# Nanobody mutations at the surface of an FMN-binding protein

The target was a pyridoxamine 5'-phosphate oxidase-related FMN-binding protein from the Terrabacteria group: MQEDRMALRRWLERHADRLYAYLTTVGRRTGRPHRIEIWFAVADGRVYLLSGGRDRSDWVRNIRANPQVTLELGGEVHTGKARVLQPDTAEDQLARRLLVEKYRRGGELDEWGRTSLPIVIEFEGVS

The starting binder was a nanobody (VHH) of 126 residues: QVQLQESGGGLVQAGGSLRLSCAASGSISSFSIIGWYRQAPGKEREFVAGIISPDFTKYADSVKGRFTISRDNAKNTVYLQMNSLKPEDTAVYYCAVIDPSRSSGGFSNDDEYEYWGQGTQVTVSS

Backbone model:
Amino acid sequence: MQEDRMALRRWLERHADRLYAYLTTVGRRTGRPHRIEIWFAVADGRVYLLSGGRDRSDWVRNIRANPQVTLELGGEVHTGKARVLQPDTAEDQLARRLLVEKYRRGGELDEWGRTSLPIVIEFEGVS
Amino acid sequence: QVQLQESGGGLVQAGGSLRLSCAASGSISSFSIIGWYRQAPGKEREFVAGIISPDFTKYADSVKGRFTISRDNAKNTVYLQMNSLKPEDTAVYYCAVIDPSRSSGGFSNDDEYEYWGQGTQVTVSS
Repeated sequence: MQEDRMALRRWLERHADRLYAYLTTVGRRTGRPHRIEIWFAVADGRVYLLSGGRDRSDWVRNIRANPQVTLELGGEVHTGKARVLQPDTAEDQLARRLLVEKYRRGGELDEWGRTSLPIVIEFEGVS
Repeated sequence: QVQLQESGGGLVQAGGSLRLSCAASGSISSFSIIGWYRQAPGKEREFVAGIISPDFTKYADSVKGRFTISRDNAKNTVYLQMNSLKPEDTAVYYCAVIDPSRSSGGFSNDDEYEYWGQGTQVTVSS
């Protein structure tokens, strides 16, 4: 429904300034939930993430095996589909910029933003 | 390469205080995440507190209000001030570091902590 998509966008907009979201991926070996605390940025009804560990990170490996994830933000939980962004696309560059701009604290995050693996979460349904 | 050494553990009565130190040998970025974990006998290691900067810290609910994490970049050292100690705080305490090149930003993501100290025992008697 159009109204469901607007509700999801409002949920993300209400909580875009929070420092942490909680991402749950499906364990690629165990099938069990794997919940992590993570930096995130919101744009255009989507959530962007960066992984400094790239493909060494369990949550990234889990997403590659099963892109279905849940995101807890502001006490609400919603299911989404995660995908690794393609290098050198506009969305790849956007994800890196948004995360660095949100979390810089008078210090340098440019190397982290440049070298991390970006992921987008798209929300198609309700939790 | 980073090597971490904890100190300041010991035996203390319930209600008492201890201050743990974590000295690093090697360069730690000012944006590294430094965390304290603890492990009691027969239990899994659990997050206690983490710090990036003085204004960017996190505490486990069980220690919030009693423990304070701080960081002295000039001395390459992180501190955990533990007040109002309870017998349930008895554990080996470990410090650990996430380098920015390994980080997703979270404090409690065990698999992102690349460097771990050897641990210091804290025993709180009733």

The target's site combined a strand running from Ile36 to Ile38, aromatic residues including Tyr20, Trp39, Trp59 and Trp112, and loops at Gly52–Gly53 and Arg105–Leu109. The nanobody approached it with its binding loops, CDR1, CDR2 and CDR3. Residues are numbered sequentially along each chain, without an antibody numbering scheme.

All structures and binding outcomes here were predicted computationally, and none was measured. Each variant was made from the best design so far, and its mutations were carried forward only where stated.

## Target Trp39 and its surroundings

I52F, in CDR2, was predicted to improve binding. Isoleucine had rested against target Trp39 alone, whereas phenylalanine also reached target Gly107 and Leu109, probably because its broad ring could span the gap to that loop. Elsewhere, binder Ser53 gained a hydrogen bond to the backbone of target Arg105, and binder Ser108 began hydrogen bonding with target Glu37. I52F was carried forward.

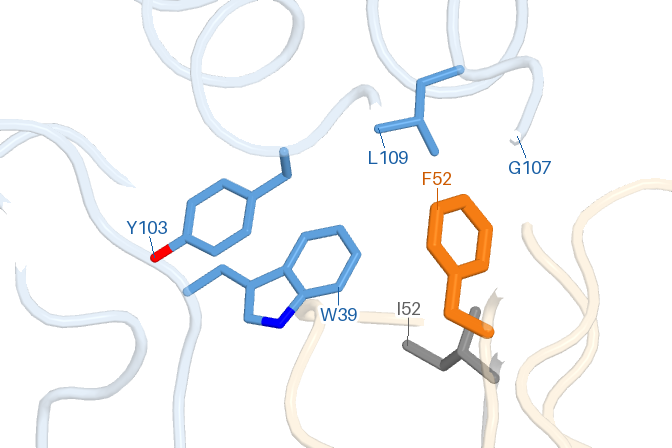
I52F, with the old side chain in gray, the new one in orange, and target Trp39, Tyr103, Gly107 and Leu109 in blue. Here and below, any dashes link polar atoms that lie close in one sampled model; only those that persist from model to model count as bonds in the text.

G105R, in CDR3, had a strongly negative predicted effect. The glycine's backbone hydrogen bond to target Trp39 disappeared, and arginine lay against target Ile36, Ile38 and Trp59. Binder Ser104 lost its contact with that Ile38, while binder Ser101 lost its backbone hydrogen bonds to target Gly53 and Arg56. The long side chain seemed to make room for itself at its neighbors' expense.

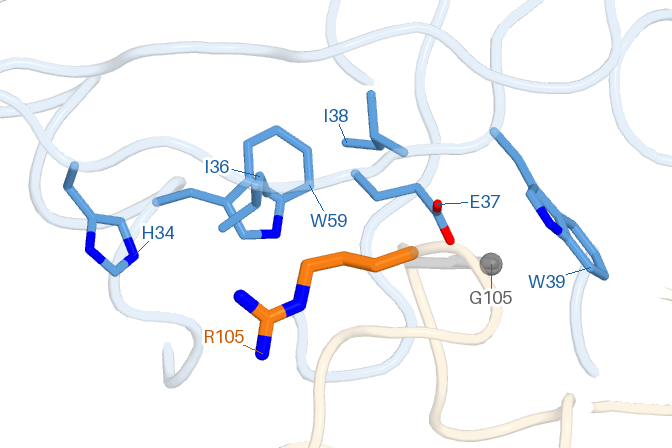
G105R beside target His34, Ile36, Glu37, Ile38, Trp39 and Trp59.

With S101L, also in CDR3, the modelled interaction got weaker. Leucine packed against target Glu111 and Trp112 but gave up the serine's backbone hydrogen bonds to target Gly53 and Arg56. Binder Arg102 took over the bond to Gly53, and binder Ser108 lost a hydrogen bond to target Glu37. In this version of the loop, the new packing apparently did not repay the polar contacts lost.

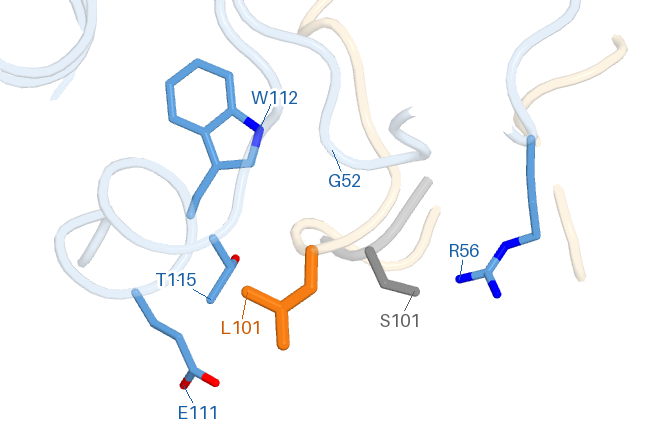
S101L with target Gly52, Arg56, Glu111, Trp112 and Thr115.

The CDR2 variant F52V underperformed in silico. Valine made no lasting contact where phenylalanine had touched target Trp39, Gly107 and Leu109, and binder Ser101 lost its bond to target Arg56. Together with the original isoleucine, this suggested that position 52 needed reach as well as hydrophobicity.

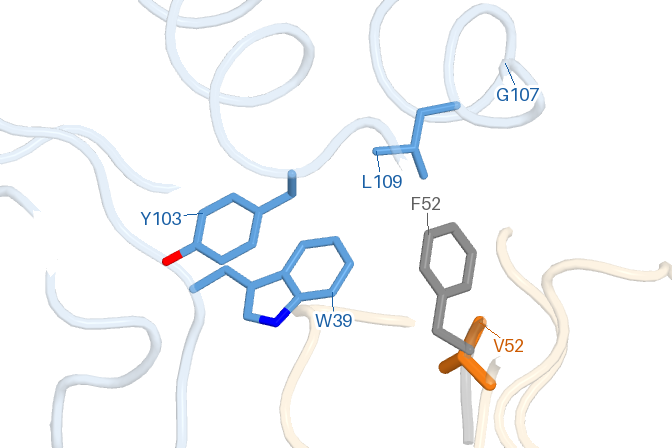
F52V facing target Trp39, Tyr103, Gly107 and Leu109.

F31L in CDR1 and R102S in CDR3 were together expected to hurt. Leucine kept the phenylalanine's contact with target Glu108 and added target Leu109. Serine removed a positive charge that had sat close to target Arg56, but only grazed the surface. Both changes looked harmless locally, yet binder Phe52 lost its contact with target Gly107. That loss may have contributed, though neither mutation could be singled out.

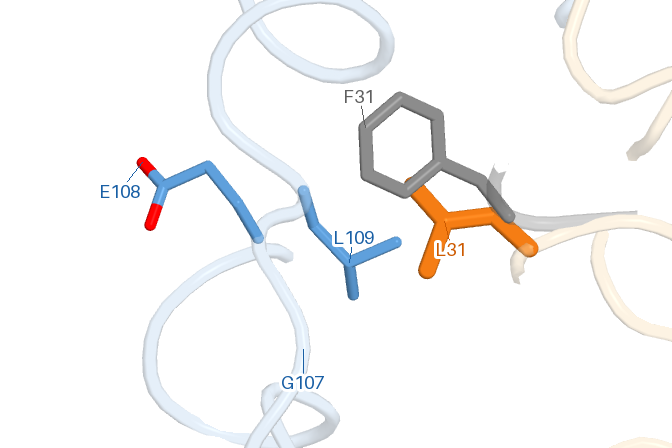
F31L next to target Gly107, Glu108 and Leu109.

## The target's Ile36–Ile38 strand and Trp59

The CDR3 combination S101G, S103N and S104H was predicted to impair binding. Histidine retained the serine's contacts, added packing against target Ile36, and hydrogen bonded to target Trp59 and the Glu37 backbone. Asparagine preserved the backbone bonds to target Gly52 and Trp112. Glycine kept the bond to target Gly53 but lost the one to Arg56. The contacts, mostly gains, did not readily explain the result.

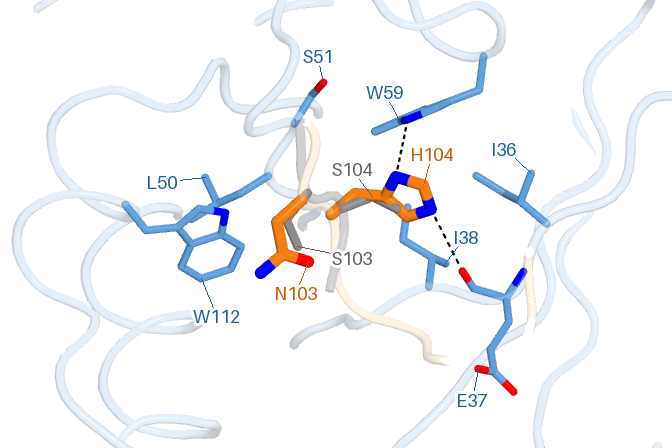
S104H and S103N among target Ile36, Glu37, Ile38, Leu50, Ser51, Trp59 and Trp112.

For K58I, in CDR2, the predicted effect was negative. Lysine had lain against target Tyr20 and Glu37, forming a salt bridge with the glutamate. Isoleucine kept only the tyrosine contact, and binder Phe52 slipped away from target Gly107. Lysine probably suited this spot because it offered both a hydrocarbon stem for the ring and a positive tip for the acid.

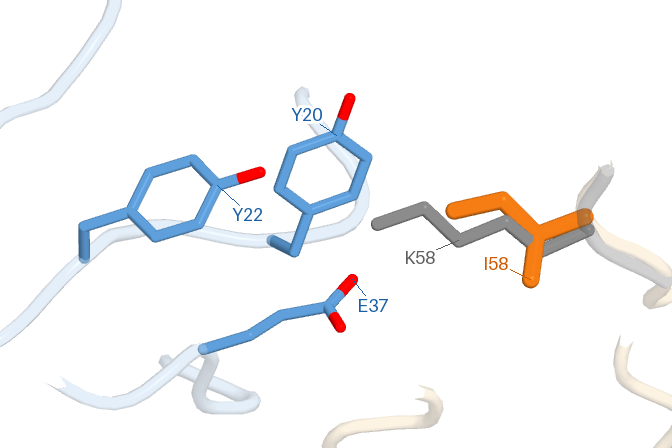
K58I near target Tyr20, Tyr22 and Glu37.

Pairing I33V in CDR1 with S104A in CDR3 weakened the modelled interaction. Isoleucine had touched target Trp39, which the shorter valine no longer reached consistently. Alanine kept the serine's packing against target Ile38 and Trp59 and its backbone bond with Trp39. The visible loss was therefore at position 33, although a cost from removing the serine hydroxyl could not be excluded.

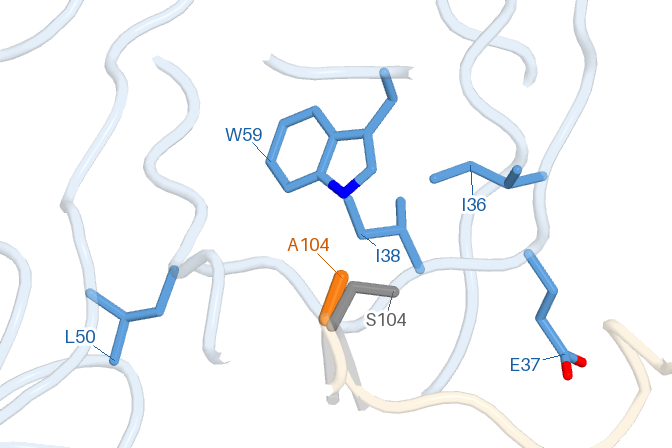
S104A with target Ile36, Glu37, Ile38, Leu50 and Trp59.

A variant carrying D55S in CDR2 with P100L and S104Q in CDR3 outperformed the best design so far in silico. Proline had only skimmed target Gly52 and Trp112, whereas leucine settled against Trp39 and Trp112, whose flat rings suit a hydrophobic partner. Glutamine kept the serine's contacts, extended to target Ile36 and hydrogen bonded to target Trp59. Position 55 remained hydrogen bonded to target Arg105, now through the serine side chain to the target's backbone.

These gains apparently outweighed the loss of contacts between binder Phe52 and target Gly107, binder Ser101 and target Arg56, and binder Gly105 and target Trp39, the latter pairs having been hydrogen bonded. All three mutations were carried forward, with their separate contributions unresolved.

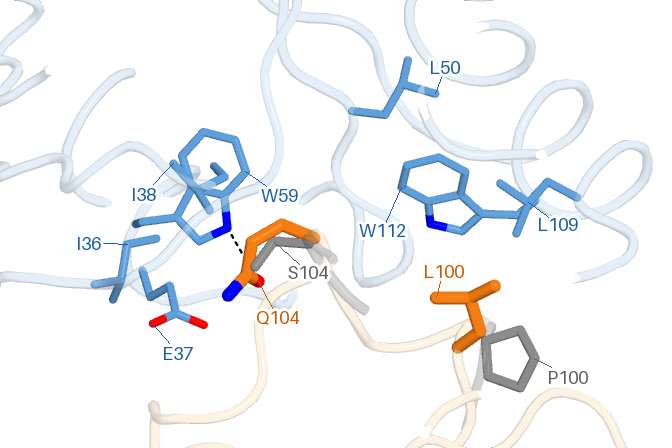
S104Q and P100L among target Ile36, Glu37, Ile38, Leu50, Trp59, Leu109 and Trp112.

G106H, in CDR3, was expected to hurt severely. The glycine had made only glancing contact with target Tyr20, Glu37 and Trp39, and with histidine the nanobody could not be placed reliably on the target. Glycine fits tight spaces and adopts backbone angles that other residues resist, so either property may have mattered.

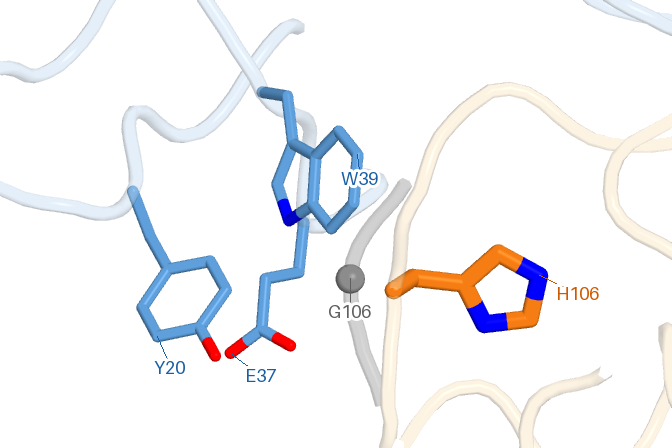
G106H with target Tyr20, Glu37 and Trp39.

## CDR3 along target Gly52, Trp112 and Ile36

When L100I, S101N and G105Y were combined, the modelled interaction got much weaker. Isoleucine kept target Trp39 but exchanged Trp112 for Leu109. Asparagine reached target Glu111 and the Trp112 backbone, where serine had only brushed Gly52 and Gly53. Tyrosine gained no firm contact for its bulk.

Although binder Phe52 regained target Gly107 and binder Arg102 bonded to target Gly53, binder Gln104 lost its packing against target Ile36 and its hydrogen bonds with Trp39 and Trp59. As with G105R, a large residue at 105 coincided with disruption at 104, which suggested crowding without proving it.

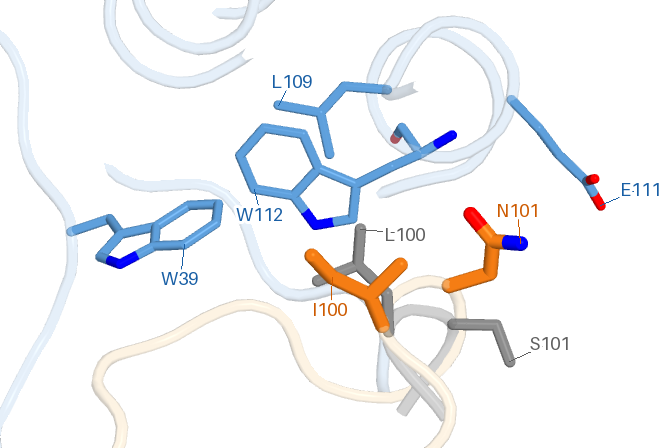
L100I and S101N beside target Trp39, Leu109, Glu111 and Trp112.

S53M in CDR2, with S103P and N109Y in CDR3, was predicted to impair binding greatly. Previously, binder Ser53 had touched target Gly106, binder Ser103 had made backbone hydrogen bonds to target Gly52 and Trp112, and binder Asn109 had engaged target Ile36 and Glu37. The variant gave no trustworthy arrangement from which to read new contacts. Proline lacks a backbone amide hydrogen and could have broken the pairing with Gly52, but the other mutations might equally have been responsible.

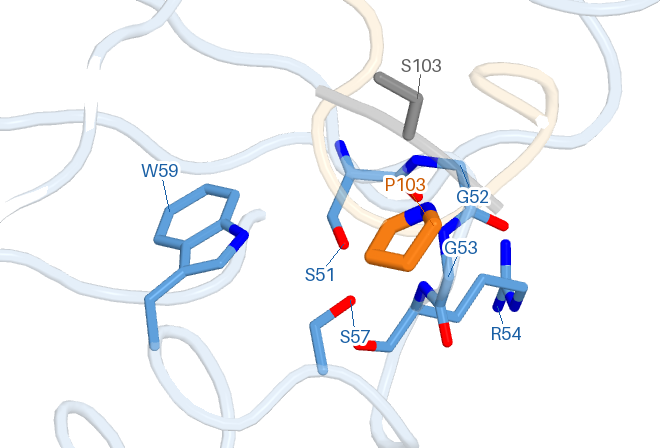
S103P, laid onto the earlier design's pose, with target Ser51, Gly52, Gly53, Arg54, Ser57 and Trp59.

S103D alone had a negative predicted effect. Aspartate retained the backbone bonds to target Gly52 and Trp112, and binder Phe52 recovered target Gly107, so the contacts did not account for the decline. One possibility was the cost of bringing a negative charge into the interface without a partner.

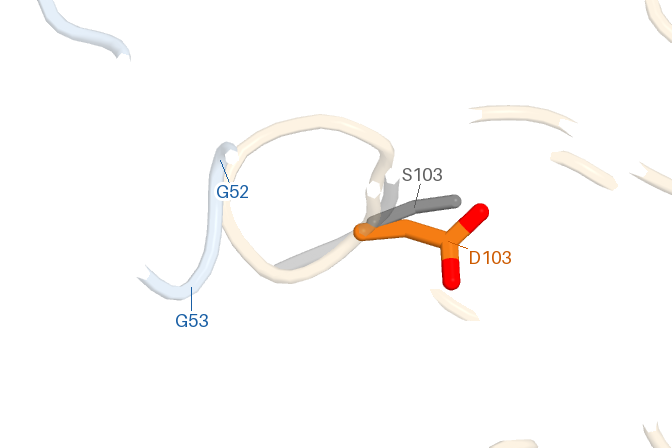
S103D next to target Gly52 and Gly53.

E112G, late in CDR3, left predicted binding essentially unchanged. Glutamate had been in marginal contact with target Ile36, and glycine had no regular partner. This side chain appeared to contribute little, and the glutamate stayed in the design.

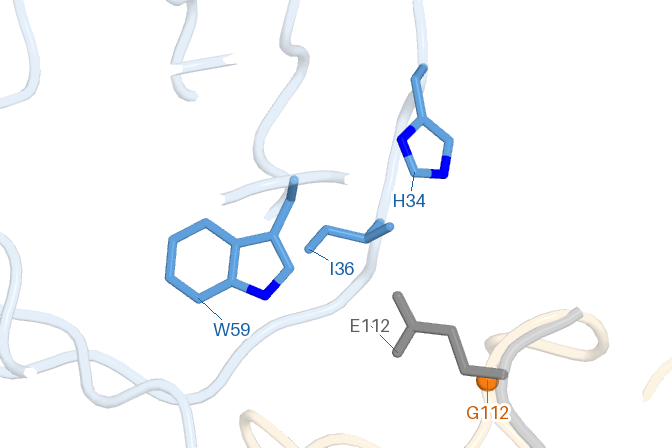
E112G near target His34, Ile36 and Trp59.

The variant with S53E in CDR2 and S101R and G106D in CDR3 underperformed by a wide margin in silico. Binder Ser53 had rested on target Gly106, while binder Ser101 and Gly106 had touched the target only lightly. No dependable complex emerged with the charged replacements. The result echoed G106H and was consistent with a need for the binder's glycine, although the other new charges could also have interfered.

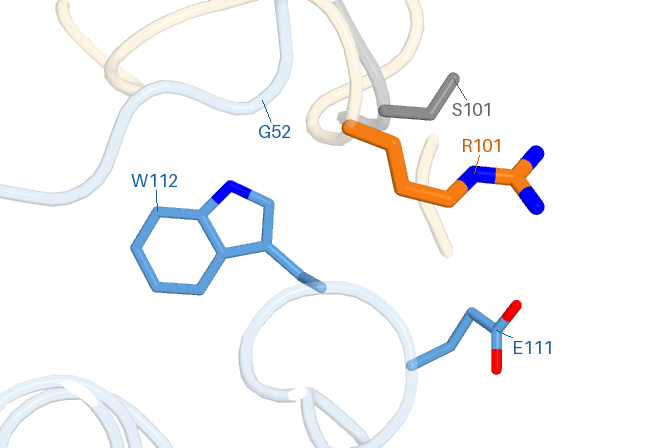
S101R, superimposed on the earlier design's pose, with target Gly52, Glu111 and Trp112.

With S101L and S103Y together in CDR3, the modelled interaction got much stronger. Leucine replaced the serine's faint contacts with packing against target Glu111 and Trp112, while tyrosine preserved the backbone bonds to target Gly52 and Trp112. Binder Phe31, Ile33 and Phe52 gained contacts with target Leu109, Trp39 and Gly107, respectively, though binder Lys58 lost a hydrogen bond to target Tyr22.

S101L had been unfavorable earlier, when it displaced hydrogen bonds to target Gly53 and Arg56. Here those bonds were already gone, so the same packing may have come at less cost. The tyrosine could also have helped to shape the loop, and this variant did not separate the two explanations. Both mutations were kept.

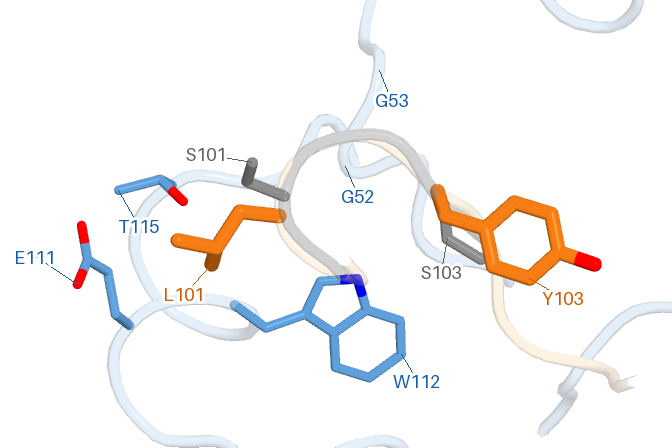
S103Y and S101L with target Gly52, Gly53, Glu111, Trp112 and Thr115.

## The whole interface

The best design overall carried I52F, D55S, P100L, S101L, S103Y and S104Q. It far outperformed the starting nanobody in silico, and its interface was predicted with confidence.

Its sequence was: QVQLQESGGGLVQAGGSLRLSCAASGSISSFSIIGWYRQAPGKEREFVAGIFSPSFTKYADSVKGRFTISRDNAKNTVYLQMNSLKPEDTAVYYCAVIDLLRYQGGFSNDDEYEYWGQGTQVTVSS

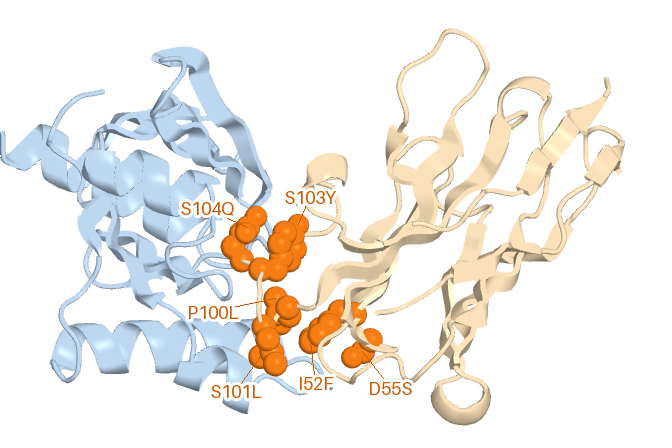
The final complex, with the target in pale blue, the binder in pale orange and the side chains that differ from the start as orange spheres.

The predictions favored hydrophobic coverage of target Trp39, Leu109 and Trp112. On the binder, this meant a large aromatic at 52, supported by Phe31, Ile33, Phe56 and Leu100. Leucine at 101 was favored only in the later loop, alongside tyrosine at 103. Along the target's strand, the preferred binder had lysine at 58 for the salt bridge to Glu37 and glutamine at 104 to combine packing with a hydrogen bond to Trp59. Binder residues 107–109 also hydrogen bonded to target Glu37, and serines at 53 and 55 held the backbone of target Arg105.

The predictions also favored a CDR3 that kept its glycines at 105 and 106 and paired the backbone of binder positions 103 and 104 with target Gly52 and Trp39. They argued against replacing those glycines with bulky or charged residues, shortening the side chain at 52, removing the positive charge at 58, or placing aspartate, and possibly proline, at 103.